Researcher: The target is an anti-sigma factor antagonist from Desulfovibrionaceae: MENLTIKRLGGALLLKYAGEITLEMTADLKRRLEAELGEGEGQVRAVVIDLSAVPFMDSSGIGFLVSCNTRMKSSGKAFYLYQLSPAVEKTLGLVQLLGFFSVLPDETALTGVCE

The starting nanobody, numbered sequentially like the target, is: QVQLVESGGGLVQAGGSLRLSCAASGRTSSIIAMGWFRQAPGKERESVAAILIEDGITHYADSVKGRFTISRDNSKNTVYLQMNSLKPEDTAVYYCAALSADSQGGEDVFDYWGQGTQVTVSS

Here is the predicted structure of the unmutated complex.
């Protein structure tokens, strides 16, 4: 899909999506991520999801993020969010889910996990 | 396809303690997070605490941190809310909620909700 960029940077898989994440987009994101992890899973040590261009996310999107976090940690790997929009950050914070995620604060931190 | 049933509410004096339980039934293997919410009369429903089911990691609203503890039963899909040092402002209907890995989307972050249990804290 044109709004999704996936890059392999060192041992990290960086996903960036622009737009709202709802049920259909969540299914597409899950399918694309699984394909990328399937081909390089032994070499991927971290997944980073860039949410800077995501103004809204429903429960299906939030469930996807929580599931990814759980999957990566259970495999001994890292999961990060990068640059939450104010609306998404507020939504996660209001339901006490924001604290479950490792959120990278800036590009320096992002570079550090990709190395 | 998930049902949540709260129990343990009641009347308690300020400074006292209560323990709420939330039993999940149905397709519980899909549950990835659970939380407690509360709603006082005339106010919006607010989150109190949340727990990741697999990891057991917890987070709390500032207003209850240090006083309330969310936990889970390791072998069953039951979560608890231990409420200590209760204050009159904790008076509310308390709801259990669950987030499923296969959520169909919606306005609420959590997919499934219980019926609520009343907690009343008298001065």
């Amino acid at each position: 899909m044109e709004n999704l960029t996936i890059k392999r940077l060192g041992g990290a898989l960086l996903l960036k999506y622009a737009g709202e994440i709802t049920l259909e987009m969540t299914a597409d994101l899950k399918r694309r991520l699984e394909a990328e992890l399937g081909e390089g899973e032994g070499q991927v040590r971290a997944v980073v999801i860039d949410l800077s261009a995501v103004p809204f996310m429903d429960s299906s999107g939030i469930g996807f993020l929580v599931s990814c976090n759980t999957r990566m940690k259970s495999s001994g790997k890292a999961f990060y969010l990068y640059q939450l929009s104010p609306a998404v950050e507020k939504t996660l914070g209001l339901v006490q889910l924001l604290g479950f995620f490792s959120v990278l604060p800036d590009e320096t931190a992002l570079t550090g996990v990709c190395e | 396809q998930v049902q949540l049933v709260e129990s343990g509410g009641g009347l308690v004096q300020a400074g006292g303690s209560l323990r709420l339980s939330c039993a999940a039934s149905g397709r519980t293997s899909s549950i990835i997070a659970m939380g407690w919410f509360r709603q006082a009369p005339g106010k919006e429903r607010e989150s109190v605490a949340a727990i990741l089911i697999e990891d057991g990691i917890t987070h709390y609203a500032d207003s209850v941190k240090g006083r309330f503890t969310i936990s889970r039963d390791n072998s069953k899909n039951t979560v608890y809310l231990q409420m200590n040092s209760l204050k009159p402002e904790d008076t509310a209907v308390y709801y259990c909620a669950a987030l499923s890995a296969d959520s169909q989307g919606g306005e609420d972050v959590f997919d499934y909700w219980g019926q609520g249990t009343q907690v009343t804290v008298s001065s």

Modeller: All structures and outcomes here are model predictions, plausible but unverified by measurement.

Researcher: What happens with L52W in CDR2 and S103L in CDR3?

Modeller: This variant is expected to be a much weaker binder and cannot be placed reliably. Originally, L52 rests against target F100 and S103 hydrogen-bonds to target S59. Tryptophan may crowd the former, while leucine lacks the hydroxyl for the latter.

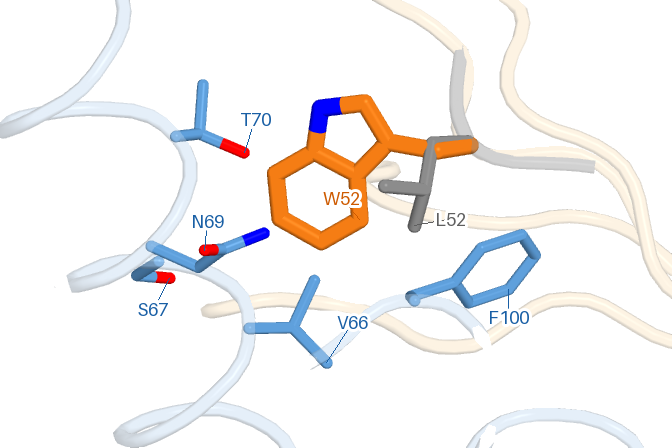
L52W overlaid on the earlier pose near target T70 and F100, with old side chains gray, new ones orange and target residues blue. Each close-up shows one of several predicted models, with close polar atoms joined by dashes; some don't hold up in repeat predictions, and the text doesn't count them.

Researcher: And I32Q in CDR1, with L99D and S103I in CDR3?

Modeller: Again, a much weaker binder is expected, with no dependable pose. I32 and L99 normally cover the target helix around G63, where polar replacements may fit poorly. S103 also loses its hydroxyl.

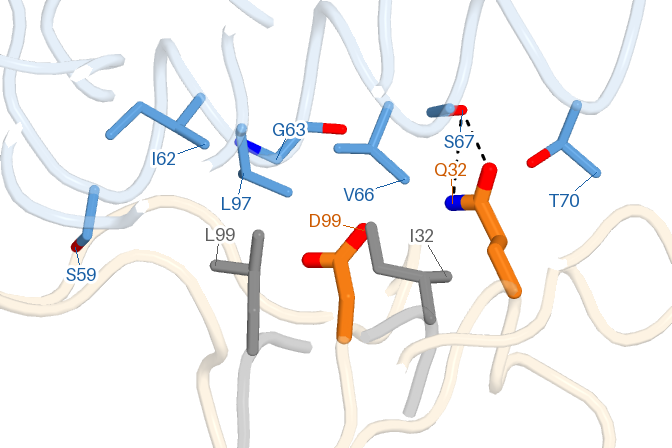
L99D and I32Q near target S59, G63 and V66.

Researcher: What about I32S with G106E in CDR3?

Modeller: It is expected to bind much more weakly, and its position is uncertain. Serine offers less surface to target G63 and V66, and glutamate could repel target D58, which G106 only grazes.

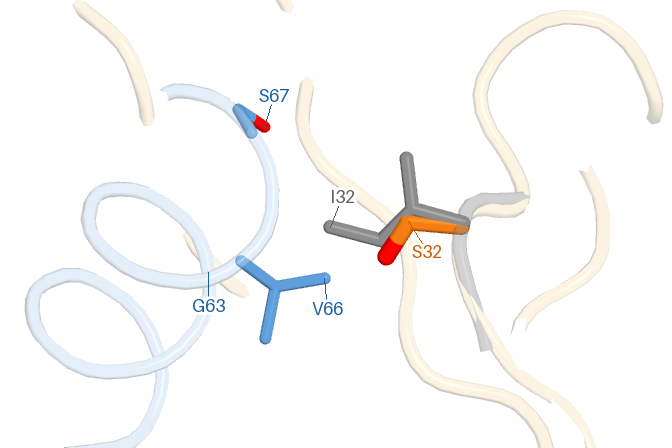
I32S overlaid on the earlier pose near target G63 and V66.

Researcher: Suppose I51Q in CDR2 joins G106T and D108T in CDR3?

Modeller: That is expected to be a weaker binder, without a trustworthy pose. I51 only brushes target F100, and the other two target S59, so contacts explain little. Loop shape may matter.

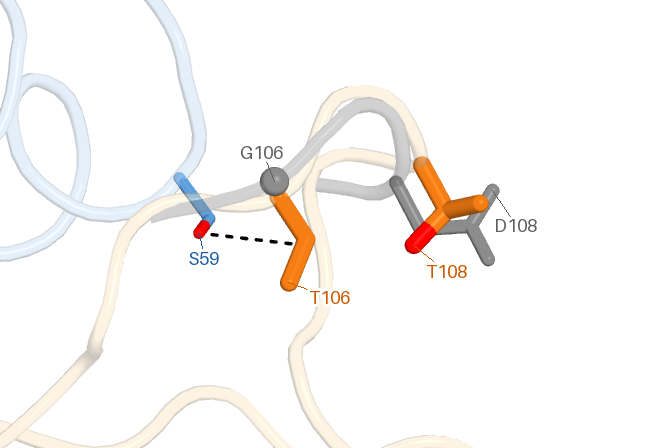
G106T and D108T near target S59.

Researcher: How does H59S in CDR2 fare?

Modeller: It is expected to be a stronger binder and becomes the best design so far. Histidine hydrogen-bonds to the backbone of target G99; serine bonds to that of Q96 instead and keeps contact with F100. The smaller side chain may let the surfaces settle together. Binder A101 also gains a backbone hydrogen bond to target K30.

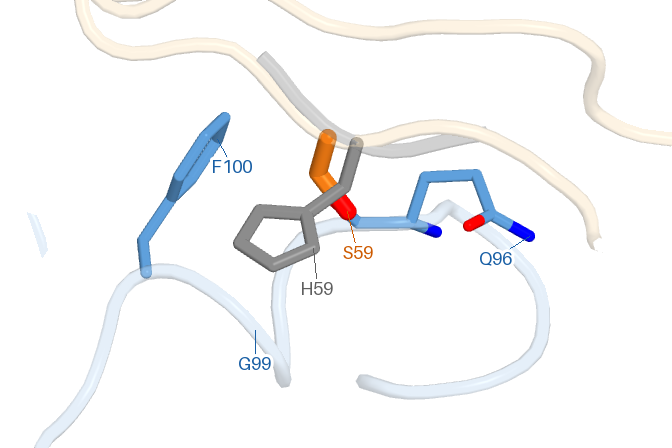
H59S beside target Q96, G99 and F100.

Researcher: Building on H59S, what do I32N, L99Q and CDR3's A101S do?

Modeller: They are expected to make a weaker binder. N32 keeps target V66 but loses G63, Q99 trades contact with target I62 and G63 for a hydrogen bond to the target's S59 backbone, and S101 loses target K30. The new bond apparently cannot offset those losses.

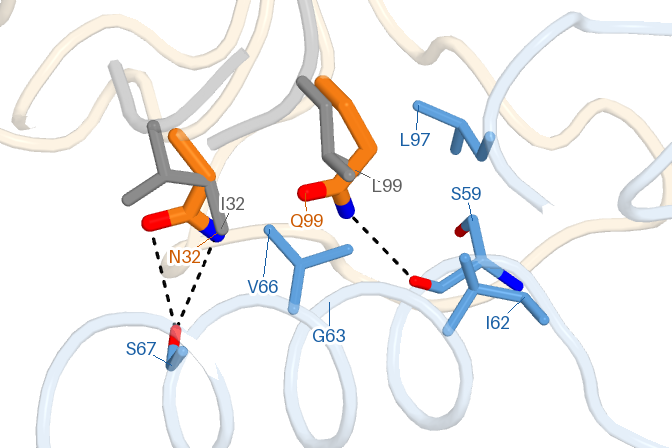
L99Q and I32N near target S59, I62, G63 and V66.

Researcher: And V109Y alone, in CDR3?

Modeller: A weaker binder is expected. Tyrosine keeps valine's contacts with target I62 and V95 and adds T91 and L94. However, binder A101 loses its bond to target K30, and binder S103 gives up packing against target S59 while bonding to the S60 backbone. The ring may displace the loop.

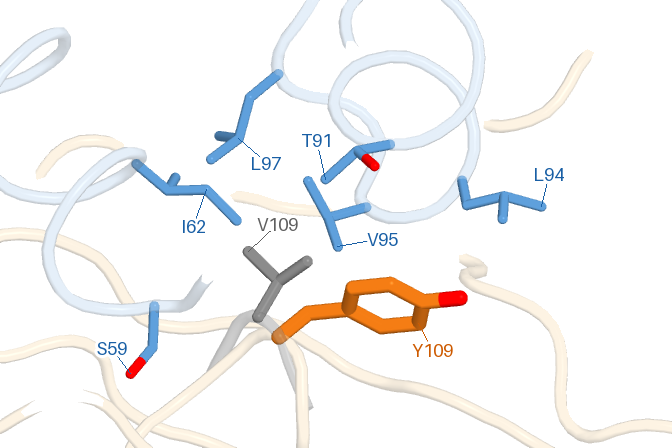
V109Y among target I62, T91, L94 and V95.

Researcher: What if V109Y comes with I32H and binder S59N?

Modeller: This too is expected to be a weaker binder. H32 moves from target G63 toward S67, keeping V66, while N59 preserves serine's contacts. Y109 reaches target T91, and the same changes at binder A101 and S103 recur.

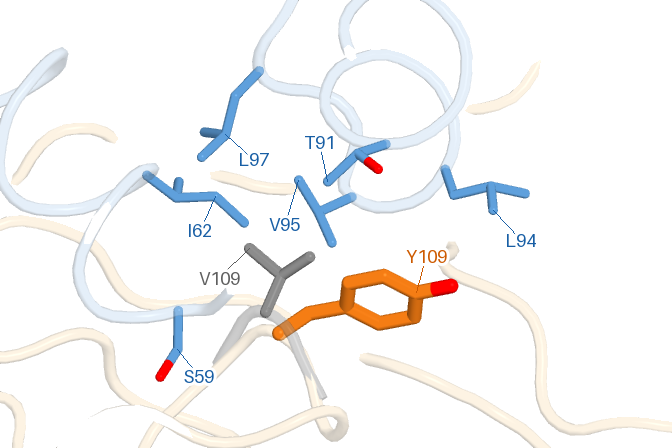
V109Y near target I62, T91 and V95.

Researcher: How about I32L, I51T and CDR3's F110I?

Modeller: The variant is expected to be a much weaker binder. L32 loses target V66, T51 stays peripheral, and I110 keeps target V95 but loses L97. Binder E54 and L99 also lose contacts, with target T70 and G63 respectively. Removing the aromatic ring may contribute, but that substitution is not isolated.

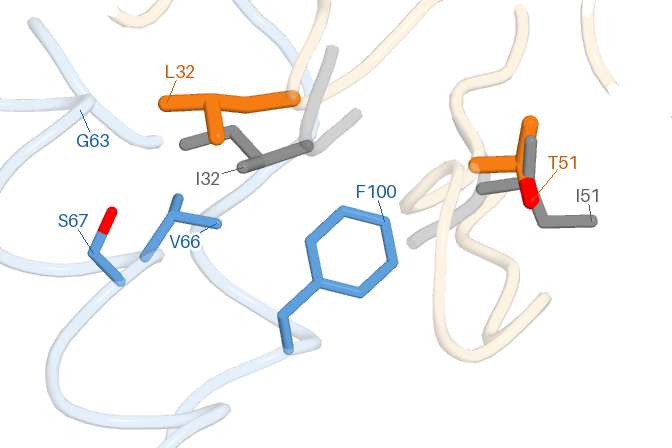
I32L and I51T with target G63, V66 and F100.

Researcher: What does L99Q do by itself?

Modeller: It is expected to give a much weaker binder, with no reliable placement. Leucine lies against target I62 and G63. Glycine leaves an exposed patch of helix that probably suits a hydrocarbon better than an amide.

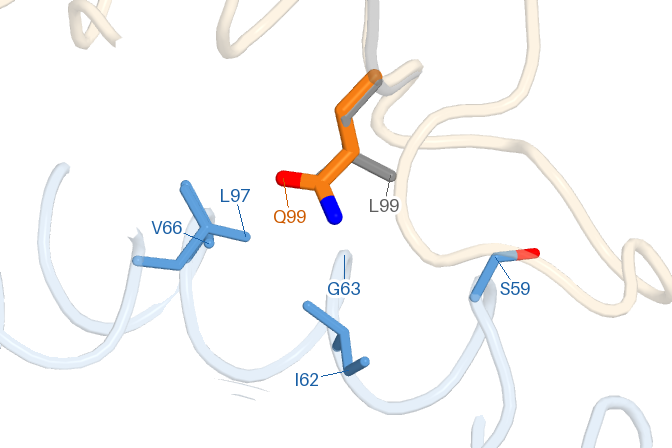
L99Q overlaid on the earlier pose near target I62 and G63.

Researcher: And I57Y in CDR2, with G105F and D108N in CDR3?

Modeller: We expect a weaker binder. Where I57 contacts target F100, tyrosine adds L97, G99 and a hydrogen bond to F100's backbone. F105 and N108 offer little contact. The pose shifts, and framework F37 and S47 lose target V95, with S47 also losing its bond to L94. Those losses may outweigh the gains.

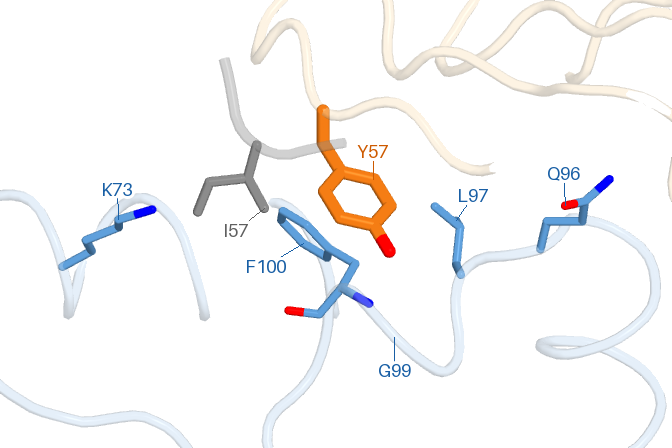
I57Y beside target L97, G99 and F100.

Researcher: What about G105Y alone?

Modeller: A much weaker binder is expected, and no clear pose emerges. G105 only skims target D58, S59 and S60, so the loop may need glycine's flexibility or small size.

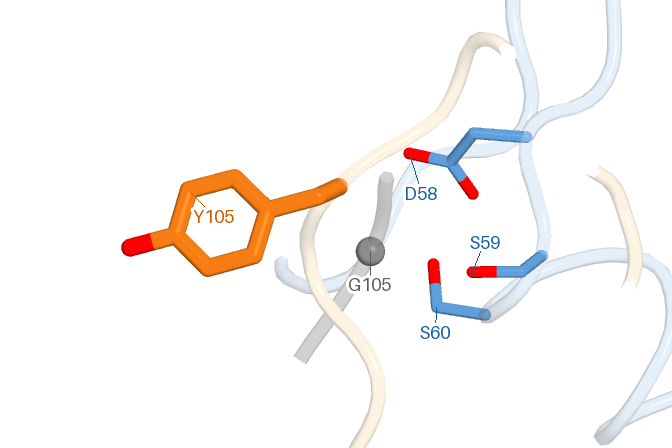
G105Y near target D58, S59 and S60.

Researcher: Take E54V and D55P in CDR2, together with F110S.

Modeller: That variant is expected to be a much weaker binder, with its placement unresolved. E54 normally contacts target T70, D55 grazes it, and F110 covers target V95 and L97. Serine would strip away that hydrophobic cover, and proline could distort CDR2.

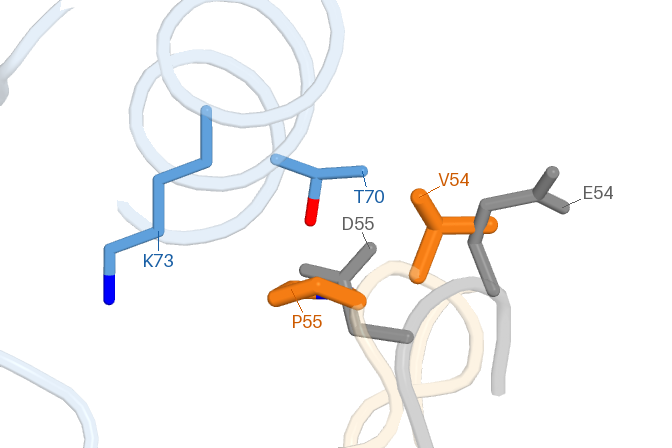
E54V and D55P overlaid on the earlier pose near target T70 and K73.

Researcher: And G106H with V109E?

Modeller: Expect a much weaker binder, again without a credible pose. In the best design so far, G106's backbone hydrogen-bonds to target S59, which histidine might disturb. Glutamate would bring a charge against nonpolar target I62 and V95.

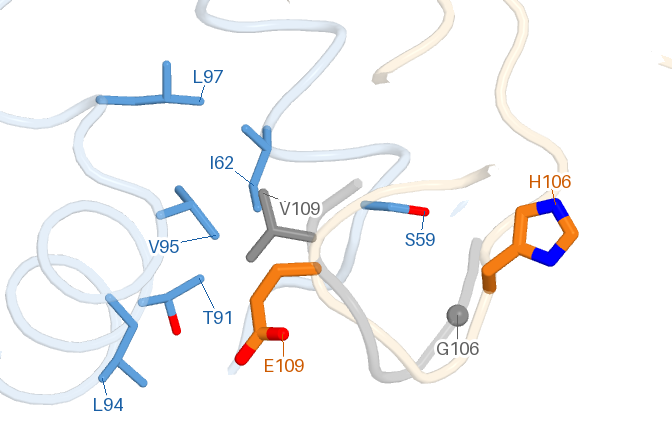
V109E and G106H near target S59, I62 and V95.

Researcher: What follows from binder S59Y and L99S?

Modeller: The expected result is a much weaker binder that cannot be positioned with confidence. Tyrosine may be too large for serine's place by target Q96, while S99 has little to lay against target I62 and G63.

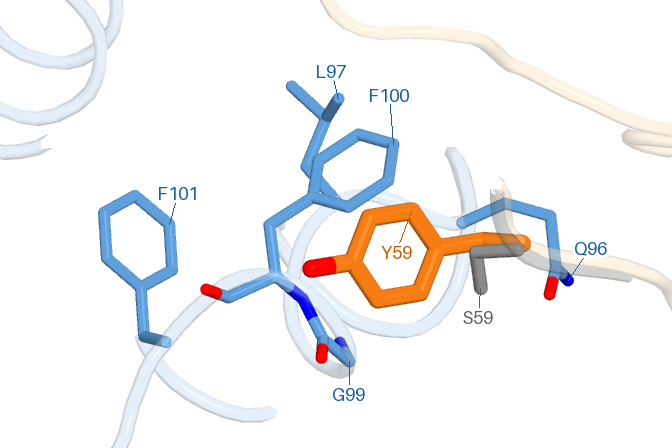
S59Y overlaid on the earlier pose near target Q96 and F100.

Researcher: How about T58L in CDR2, with S103E and D108S?

Modeller: It is expected to be a much weaker binder. L58 and S108 remain marginal, but E103 loses serine's hydrogen bond to target S59 and hardly reaches S60. Binder L99 also loses target G63. A short polar side chain probably fits position 103 better.

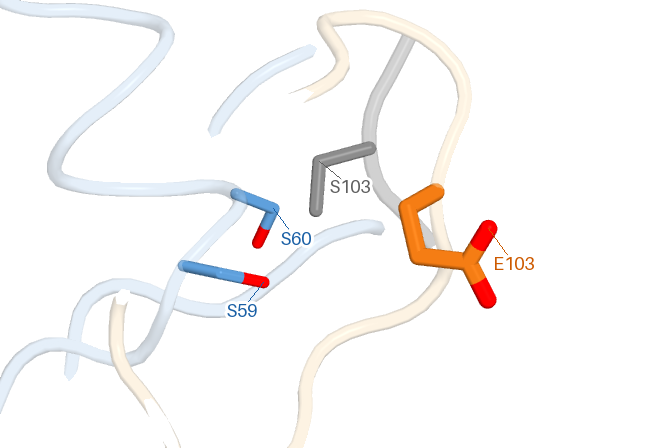
S103E near target S59 and S60.

Researcher: And I32L with M34S, both in CDR1?

Modeller: This is expected to be a stronger binder, and it becomes the best design so far. Leucine retains target G63 and V66, while position 34 has no lasting target contact either way. Binder S103 gains a bond to target S60's backbone, and binder A101 loses its bond to target K30. The contacts do not clearly explain the gain.

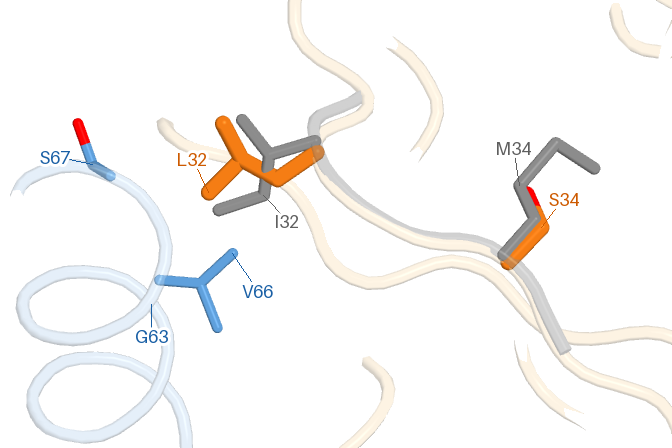
I32L and M34S with target G63, V66 and S67.

Researcher: From there, what about A33V in CDR1, with I57P and S59T in CDR2?

Modeller: A stronger binder is expected, so all three are kept. Alanine only brushes target L97, whereas valine contacts both L97 and V66. P57 retains target F100, and T59 keeps the bond to target Q96's backbone while adding contact with G99. Binder D55 now hydrogen-bonds to target T70, though F110 loses target L97. Modest added bulk may fill gaps, but no substitution can be credited alone.

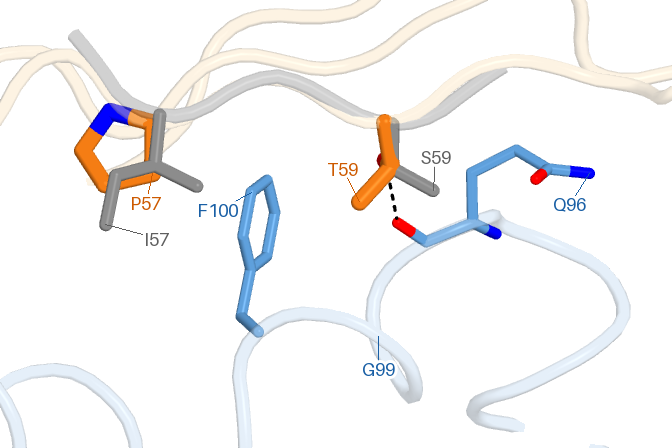
S59T and I57P beside target Q96, G99 and F100.

Researcher: Which design is best overall?

Modeller: That last one, carrying I32L, A33V, M34S, I57P and H59T. It is expected to be a much stronger binder than the start, with a confidently predicted interface: QVQLVESGGGLVQAGGSLRLSCAASGRTSSILVSGWFRQAPGKERESVAAILIEDGPTTYADSVKGRFTISRDNSKNTVYLQMNSLKPEDTAVYYCAALSADSQGGEDVFDYWGQGTQVTVSS

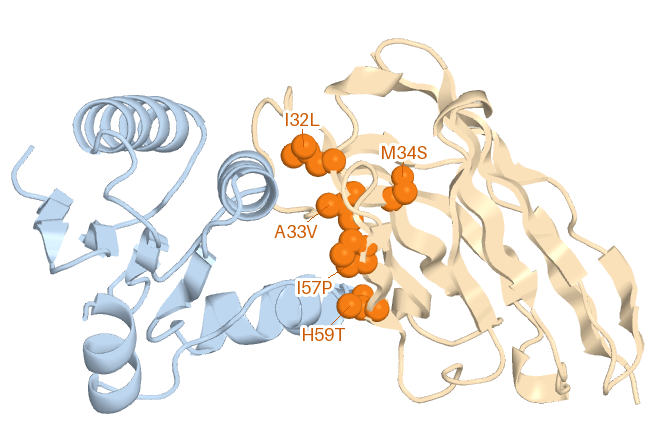
The final complex, with target pale blue, binder pale orange and changed side chains as orange spheres.

Researcher: So what does this target want from a binder?

Modeller: The predictions favor hydrophobic cover over target I62, G63, V66, V95 and L97, supplied by binder L32, V33, F37, L99, V109 and F110. Target F100 is met by compact nonpolar side chains at binder positions 50, 52 and 57.

They also favor short polar partners: serine or threonine at binder position 59 for target Q96's backbone, S47 for target L94 and Q96, D55 for target T70, and S103 and D111 for target S59, which also bonds to binder G106's backbone.

They disfavor polar replacements at binder positions 32 and 99, tyrosine at 109, and bulk in place of G105 or G106, though the evidence at 32 and 106 comes only from combined substitutions. Extra contacts seem unhelpful when they displace those already holding the interface.